# Substitutions in an antibody Fv against an excisionase-family DNA-binding domain

The starting design was an antibody Fv with no reliably predicted position on its target, an excisionase-family DNA-binding domain from Meiothermus granaticius.

Target sequence: MQTSMVNGGAASAERESKAKLAYSVEEFAQAVGLSRNHAYALVRGGIVKAVRAGSRWVIPIKAVECWLEDKDDCAGRNR

Starting design: VH: QVQLVQSGAEVKKPGSSVKVSCKASGYTFTSRRINWVRQAPGQGLEWMGEIRPKRDKTYYNEKFKAKATITADKSTSTAYMELSSLRSEDTAVYYCARDDHIFRGVLEYWGQGTTVTVSS VL: DIQMTQSPSSLSASVGDRVTITCRASQDINGMFNWYQQKPGKAPKLLIYYADLLESGVPSRFSGSGSGTDFTFTISSLQPEDIATYFCQQGSNRPGTFGGGTKVEIK

Computed backbone of the complex, before any changes:
């Protein structure tokens, strides 16, 4: 199945497929043009919903789009 | 440079209404929320509500839902708060504040405040 | 609504002293926890956001820490210009709520 179409607020800078579902914190920082430290602060602060995978954060691309589009309910309990 | 400039002080009689303005400049007005915060004399800060001008969507603190009406005019980049049925306890300084560019829920830029005095 | 219990309500300290102010939230909050300074007749000014991030232009003697329900604001070396009332604020849940404030004075 081909999913080459661009969607969402962050999609102008990248073409997402169904195979890529999430960013690492470093990928998130690069995708939105923030420093690593600011990206970690956003994730730690729950500005976007994120999930722990072992010792690493995983930020769903849909959560980044929610945040960029300033939608309600984009915040997470990231601890 | 981001600025929020509020309308001047008001002296009002009980039972009247007042409309406070907050003119925004130095950023895209529809890109951020405008919050209203009140401070009664000698007291702390209370969040009253917010507006998202892009969608003309408001959210109110339940305490103030019957007192305040928050609106925005995108063509003039101005937010408004109207207080109805004024009573002496509505005497306060009213601030508008914009959230941070990236860190939502953070009130980074504040207007200078508008003093509303309700007396007979 | 999340209640913010700020302490102390006032304090008096000498120039150069370390000053510590605390806030406790009535339930766990995400890191949307901020500190403001307010001088008489002026609007509040953001100092610390998201618990420990320093706002641009704010002197490094100001710092914040904490997580969950317990948050701390510190002035490492009190200066005369730091006379003000300090407020904590949570922005995680509507309505955003402020602590009752701490009035800081110089002896």
């Amino acid at each position: 199945m081909q999913t080459s179409m661009v969607n969402g607020g962050a999609a102008s800078a990248e073409r997402e497929s169904k195979a890529k579902l999430a960013y690492s914190v470093e990928e998130f920082a690069q995708a939105v043009g923030l420093s690593r430290n600011h990206a970690y602060a956003l994730v730690r602060g729950g500005i976007v919903k994120a999930v722990r995978a072992g010792s690493r954060w995983v930020i769903p691309i849909k959560a980044v789009e929610c945040w960029l589009e300033d939608k309600d309910d984009c915040a997470g309990r990231n601890r | 440079q981001v600025q929020l400039v509020q309308s001047g002080a008001e002296v009002k009689k009980p039972g009247s209404s007042v409309k406070v303005s907050c003119k925004a400049s130095g950023y895209t007005f529809t890109s951020r929320r405008i919050n209203w915060v009140r401070q009664a004399p000698g007291q702390g800060l209370e969040w009253m509500g917010e507006i998202r001008p892009k969608r003309d969507k408001t959210y109110y603190n339940e305490k103030f839902k019957a007192k305040a009406t928050i609106t925005a005019d995108k063509s003039t980049s101005t937010a408004y708060m109207e207080l109805s049925s004024l009573r002496s306890e509505d005497t306060a300084v009213y601030y508008c504040a914009r959230d941070d560019h990236i860190f939502r829920g953070v009130l980074e830029y504040w207007g200078q405040g508008t003093t509303v005095t309700v007396s007979s | 609504d999340i209640q913010m219990t700020q302490s102390p309500s006032s304090l008096s300290a000498s120039v150069g002293d370390r000053v510590t102010i605390t806030c406790r939230a009535s339930q766990d909050i995400n890191g949307m926890f901020n500190w403001y300074q307010q001088k008489p007749g002026k609007a509040p000014k953001l100092l610390i956001y998201y618990a420990d991030l320093l706002e641009s232009g704010v002197p490094s003697r100001f710092s914040g820490s904490g997580s969950g329900t317990d948050f701390t604001f510190t002035i490492s070396s009190l200066q005369p210009e730091d006379i003000a009332t300090y407020f904590c604020q949570q922005g995680s849940n509507r309505p955003g709520t402020f602590g009752g404030g701490t009035k800081v004075e110089i002896k």

All structures and binding outcomes here were computed, and none was measured. Residues are numbered sequentially along each chain, not by an antibody scheme. Each candidate was built on and compared with the parent, the best design up to that point.

## Candidate 1

Light-chain Asp28 went to Gln and Asn30 to Ile, both in CDR-L1 and neither with assignable contacts. The candidate ranked lower and was dropped. Its placement was also uncertain, leaving no structural explanation.

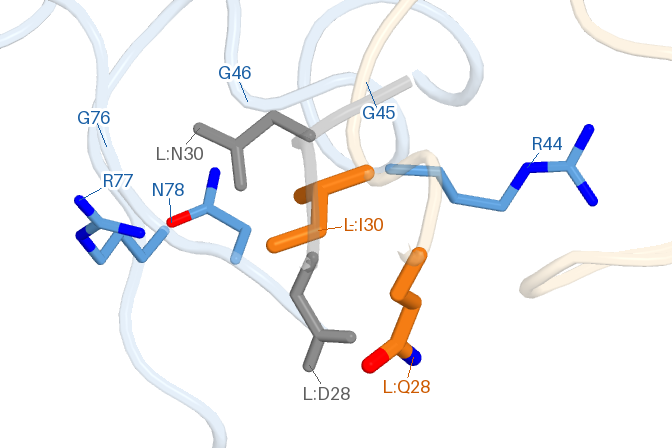
Light-chain Asp28 to Gln and Asn30 to Ile (old side chains gray, new orange), with target Arg44, Gly45 and Gly76 in blue. The close-ups each come from a single predicted structure, whose polar contacts are dashed; the description keeps to bonds found in a majority of the models.

## Candidate 2

Light-chain Asn30, still without a known partner, was changed alone to Thr. Predicted binding was weaker, so Asn stayed. The Fv again found no settled position.

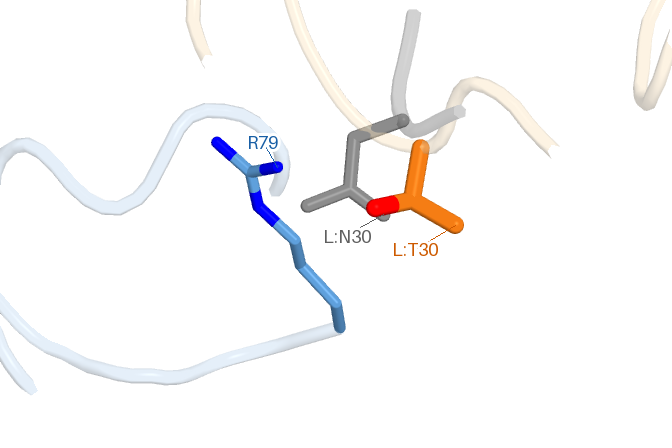
Light-chain Asn30 to Thr with target Arg79, the parent overlaid on the new pose.

## Candidate 3

Heavy-chain Arg33 to Tyr and Phe103 to Leu were combined with light-chain Ile29 to Ser and Leu53 to Ile. None of the old residues had defined contacts. The set was predicted to be damaging and was discarded, with no dependable structure to show why.

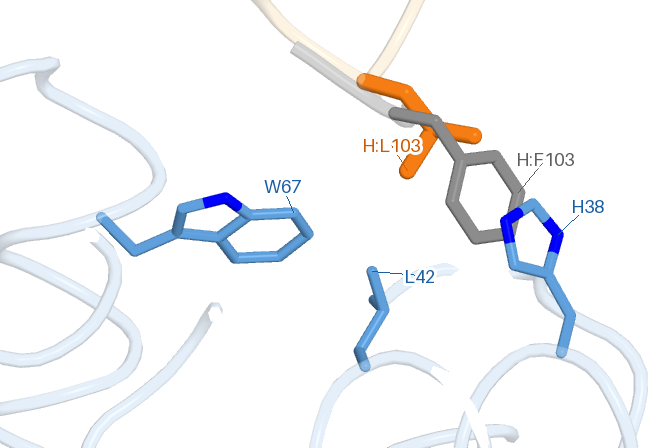
Heavy-chain Phe103 to Leu with target His38, Leu42 and Trp67, the parent overlaid on the new pose.

## Candidate 4

Heavy-chain Arg104 in CDR-H3, its partners unresolved, became Tyr. This ranked below the parent, which was retained. The docking remained too uncertain to interpret.

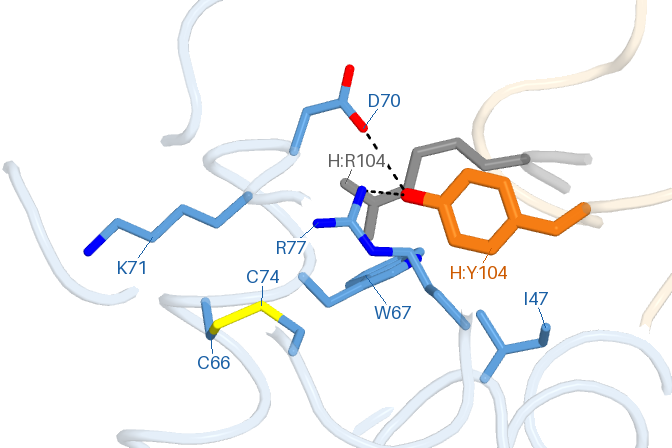
Heavy-chain Arg104 to Tyr with target Ile47, Trp67 and Asp70.

## Candidate 5

In CDR-H2, heavy-chain Arg52 went to Lys and Arg55 to Tyr. Neither arginine had established contacts. The candidate was predicted to bind more tightly and became the parent.

The Fv now had a well-defined position. Lys52 lay against target Asp70 and formed salt bridges with Asp70 and Asp72, while Tyr55 hydrogen-bonded to the backbone of target Glu69. The pair probably anchored CDR-H2 on this acidic stretch, though their separate contributions were unclear.

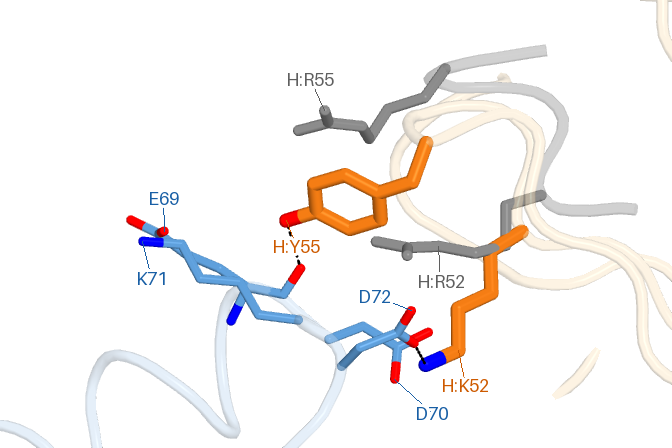
Heavy-chain Arg52 to Lys and Arg55 to Tyr with target Glu69 through Asp72.

## Candidate 6

Heavy-chain Lys52, the partner of target Asp70 and Asp72, was changed to Thr. Predicted binding was far worse, and Lys was kept. With Thr, the Fv lost its defined position. A short, neutral side chain presumably could not replace a long one carrying positive charge to the aspartates.

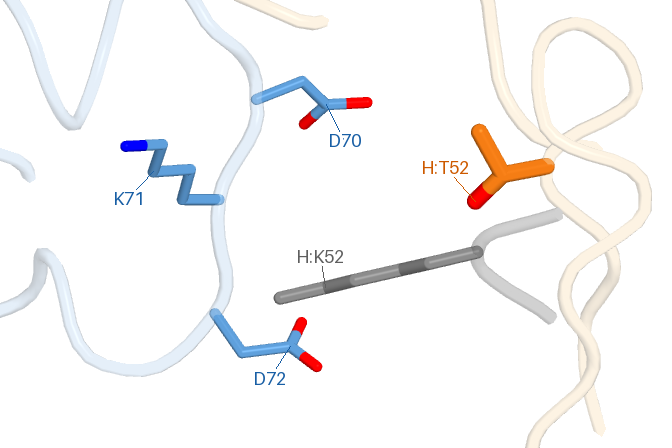
Heavy-chain Lys52 to Thr with target Asp70, Lys71 and Asp72.

## Candidate 7

Light-chain Leu53 in CDR-L2, which rested on target His38, became Phe. The substitution was predicted to be advantageous and was carried forward. Phe53 kept that contact and added target Asn37 and Ala41, suggesting that a flat ring covered this helix face better than a branched side chain.

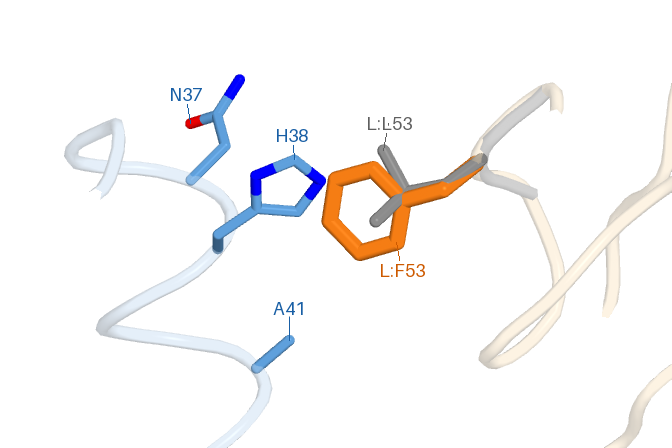
Light-chain Leu53 to Phe with target Asn37, His38 and Ala41, the parent overlaid on the new pose.

## Candidate 8

Heavy-chain Arg104 went to Gly and light-chain Tyr50 to Asn. Both old residues touched target Ile47. Arg104 also hydrogen-bonded to the target's Trp67 backbone and lay against Asp70 in a salt bridge. The pair was predicted to be tolerated, ranking about level, and the parent stayed.

Gly104 only grazed target Ile47, as Asn50 did Leu42. The Fv shifted: heavy-chain Phe103 replaced Ile102 on target Leu34, light-chain Tyr49 met target His38, and heavy-chain His101 left target Leu68. The new packing may have offset the losses.

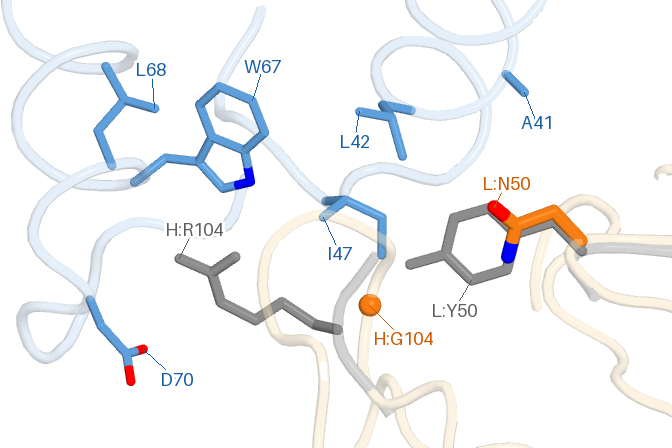
Heavy-chain Arg104 to Gly and light-chain Tyr50 to Asn with target Leu42, Ile47, Trp67 and Asp70.

## Candidate 9

Heavy-chain Lys57 to Ser and Arg104 to Tyr replaced residues salt-bridged to target Asp72 and Asp70, respectively. The candidate was predicted to bind more weakly and was set aside.

Ser57 made no lasting contact, Tyr104 lay against target Ile47 and Arg77, and heavy-chain Tyr59 lost its hydrogen bond to Asp72. A looser hold on the acidic loop was a plausible cause, though neither substitution could be blamed alone.

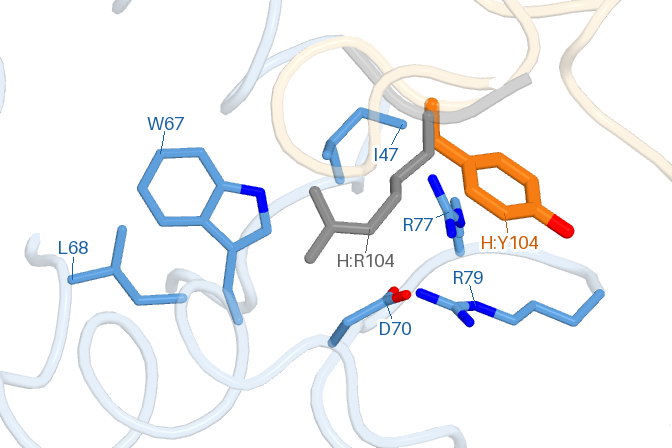
Heavy-chain Arg104 to Tyr with target Ile47, Asp70 and Arg77.

## Candidate 10

Heavy-chain Arg32 to Asn, Ile102 to Leu and Arg104 to Tyr came with light-chain Met32 to Leu. Arg32 had no steady partner. On the target, Ile102 touched Leu34 and Trp67, Arg104 engaged Ile47, Trp67 and Asp70, and Met32 covered Gly45 and Ile47. The combination ranked higher, and all four were adopted.

Leu102 packed against target Trp67 and made a backbone hydrogen bond to it, while Tyr104 kept only Ile47. Contacts at both positions numbered 32 were unchanged. Heavy-chain Phe103 gained target Leu34, and light-chain Tyr49 gained target His38. Better seating of CDR-H3 may have outweighed the lost salt bridge, but no single cause was isolated.

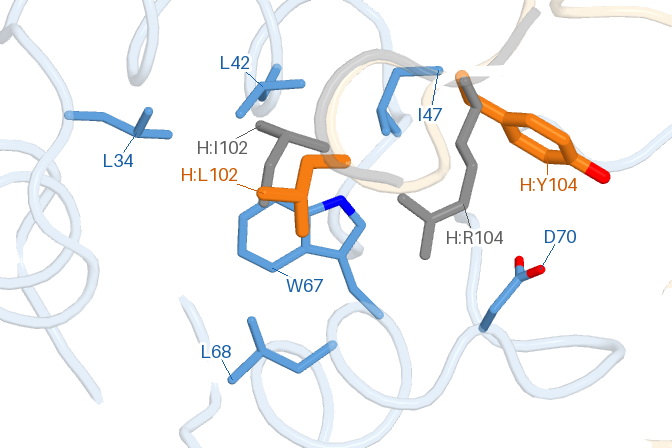
Heavy-chain Ile102 to Leu and Arg104 to Tyr with target Leu34, Ile47, Trp67 and Asp70.

## Candidate 11

Heavy-chain His101 to Asn and Phe103 to Leu were joined by light-chain Asn30 to Thr and Ser92 to Arg. Phe103 had covered target Leu34, His38 and Leu42, Asn30 had touched target Gly45, and the others made only glancing contacts. Predicted binding worsened, so the parent stood.

Thr30 reached target Arg44 as well as Gly45, and Asn101 and Arg92 stayed peripheral. Leu103 merely brushed target Leu42 and Ile47. Lost aromatic packing was one likely cost, and the approach of light-chain Arg94 to the like-charged target Arg79 may have been another.

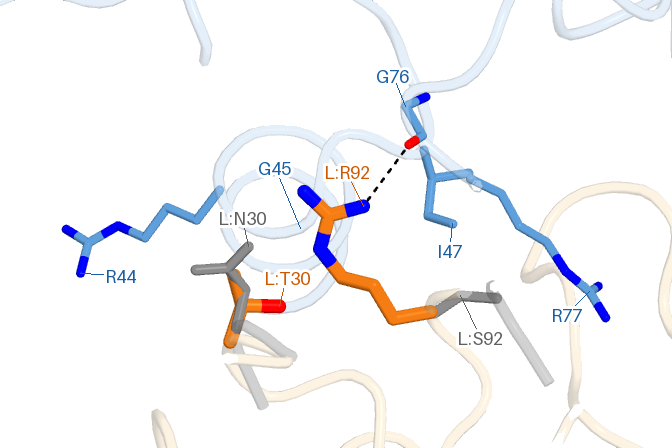
Light-chain Ser92 to Arg and Asn30 to Thr with target Arg44, Gly45 and Arg77.

## Candidate 12

Heavy-chain Tyr59, hydrogen-bonded to target Asp72, became Phe, and light-chain Phe53, lying on target Asn37, His38 and Ala41, became Trp. The candidate ranked far lower and was dropped.

Without the hydroxyl, Phe59 scarcely reached Asp72, and the bulkier Trp53 kept Asn37 and His38 but lost Ala41. Either loss could have mattered, despite contacts gained elsewhere.

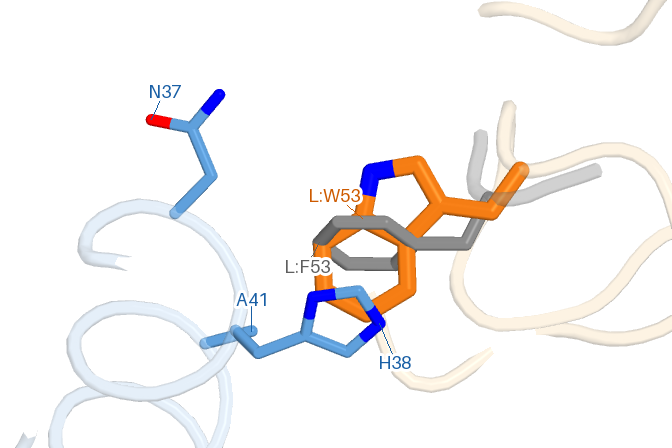
Light-chain Phe53 to Trp with target Asn37, His38 and Ala41.

## Candidate 13

Light-chain Asn30, resting on target Gly45, was changed to Arg. Predicted binding was essentially unchanged, and the parent was retained. Arg30 kept Gly45 and added hydrogen bonds to the target backbone at Arg44 and Gly76. The contacts did not explain why these brought no gain.

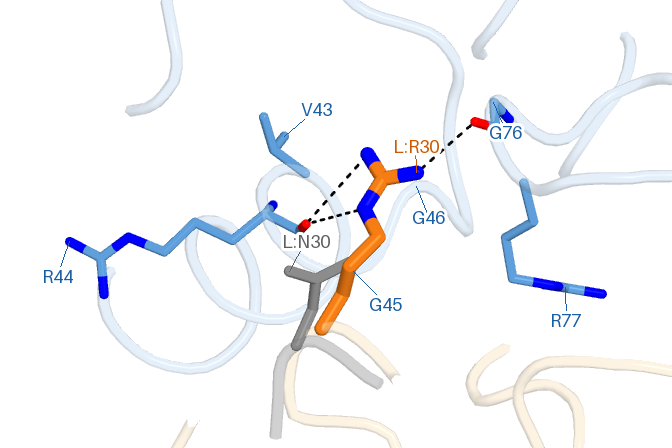
Light-chain Asn30 to Arg with target Arg44, Gly45 and Gly76.

## Candidate 14

Heavy-chain Tyr104, on target Ile47, went to Phe, and light-chain Phe53, on target Asn37, His38 and Ala41, went to Asp. This candidate was predicted to bind much more weakly and was discarded.

Phe104 kept Ile47 and added target Arg79. Asp53 touched only His38, hydrogen-bonding to it, while light-chain Tyr49 lost its own bond to that histidine. Trading a ring for a small charged group on the helix seemed the likelier cause, although it was not tested alone.

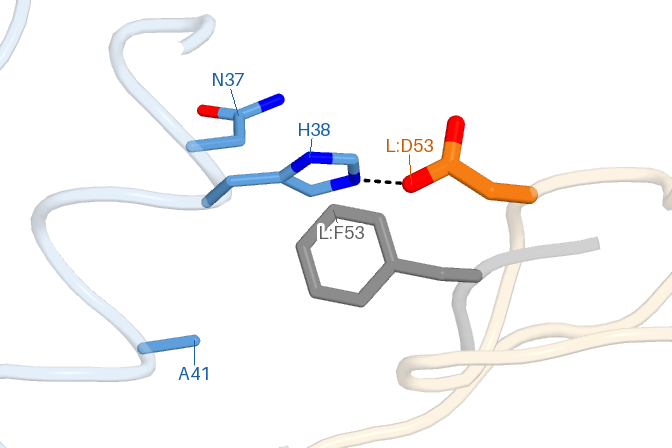
Light-chain Phe53 to Asp with target Asn37, His38 and Ala41.

## Candidate 15

Heavy-chain Tyr104 to Lys was paired with light-chain Asn30 to Arg. The old residues touched target Ile47 and Gly45, respectively. The result was predicted to bind better and became the parent.

Lys104 lay along target Ile47 and Trp67, hydrogen-bonded to the Trp67 backbone and took over the Asp70 salt bridge from heavy-chain Lys52. Arg30 bonded to the target backbone at Gly45 and Gly76. Because Arg30 alone had been neutral, the gain probably came from Lys104, alone or in concert with it. Lysine's carbon chain and charged tip appeared to suit a hydrophobic patch bordered by an acid.

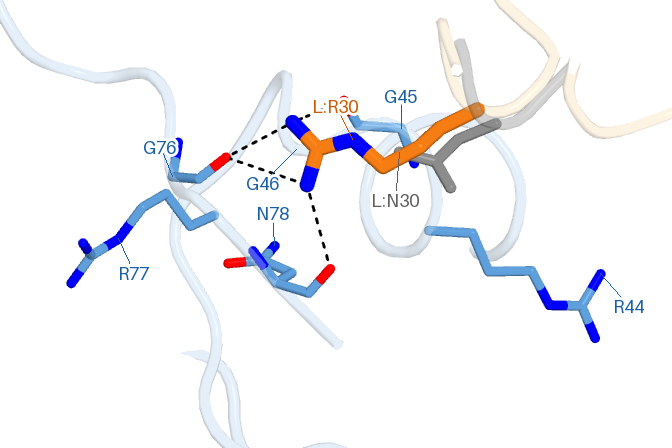
Light-chain Asn30 to Arg with target Gly45, Gly76 and Arg77.

## Candidate 16

Heavy-chain Lys54, which skimmed target Glu69, became Arg, and light-chain Gly91, with no stable target contact, became Ala. The candidate ranked about level with the parent and was not adopted. Arg54 still only skimmed Glu69 and Ala91 found no partner, so both probably lay too far out to matter.

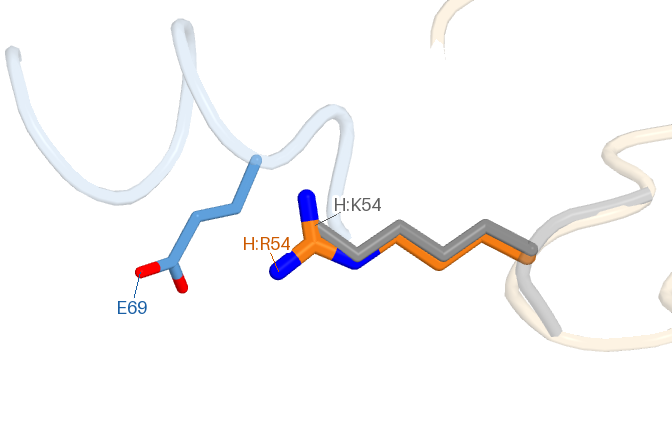
Heavy-chain Lys54 to Arg with target Glu69.

## Candidate 17

Heavy-chain Tyr55 went to Phe and light-chain Leu32 to Gln. Tyr55 had bonded to the target's Glu69 backbone and touched Lys71, while Leu32 had covered target Gly45 and Ile47. The pair was predicted to be damaging, and the parent stayed.

Phe55 rested on target Asp70 and Lys71 without the hydrogen bond, and the polar Gln32 hardly met Ile47. Heavy-chain Phe103 also left target Leu34. The missing hydroxyl, the reduced hydrophobic packing or both may have been responsible.

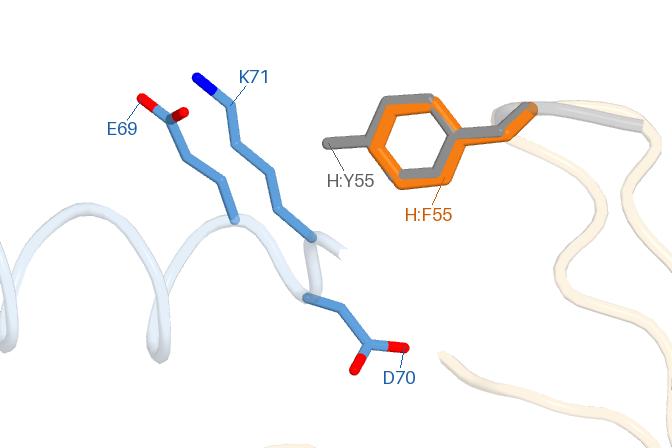
Heavy-chain Tyr55 to Phe with target Glu69, Asp70 and Lys71.

## The final design

Candidate 15 was the best overall, ranking far above the start with a confidently predicted interface. It carried heavy-chain Asn32, Lys52, Tyr55, Leu102 and Lys104, and light-chain Arg30, Leu32 and Phe53.

Final design: VH: QVQLVQSGAEVKKPGSSVKVSCKASGYTFTSNRINWVRQAPGQGLEWMGEIKPKYDKTYYNEKFKAKATITADKSTSTAYMELSSLRSEDTAVYYCARDDHLFKGVLEYWGQGTTVTVSS VL: DIQMTQSPSSLSASVGDRVTITCRASQDIRGLFNWYQQKPGKAPKLLIYYADFLESGVPSRFSGSGSGTDFTFTISSLQPEDIATYFCQQGSNRPGTFGGGTKVEIK

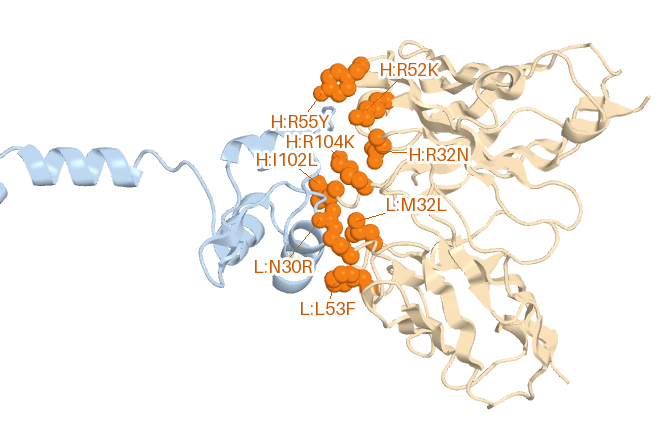
The final complex, with the target pale blue, the Fv pale orange and side chains that differ from the start as orange spheres.

## What the target wanted from a binder

Along the target's acidic stretch from Glu69 to Asp72, the predictions favored positive charges and hydrogen-bond donors: heavy-chain Arg33, Lys52 and Lys104 for salt bridges, and Tyr55 and Tyr59 for hydrogen bonds. Position 104 depended on context, since Gly and Tyr were each accommodated alongside other substitutions.

Elsewhere they mainly favored hydrophobic and aromatic side chains. Heavy-chain Leu102 and Phe103 together covered target Leu34, His38, Leu42 and Trp67. Light-chain Leu32 and Tyr50 met target Ile47, while light-chain Tyr49 and Phe53 lay on the helix around target His38. Light-chain Arg30 added bonds to the target backbone but no predicted benefit alone.

The clearest thing to avoid was a short, neutral residue such as Thr at heavy-chain position 52. On evidence from combined substitutions only, the predictions also disfavored Trp or Asp at light-chain 53, Gln at light-chain 32, Leu at heavy-chain 103, and removing the hydroxyl from heavy-chain Tyr55 or Tyr59.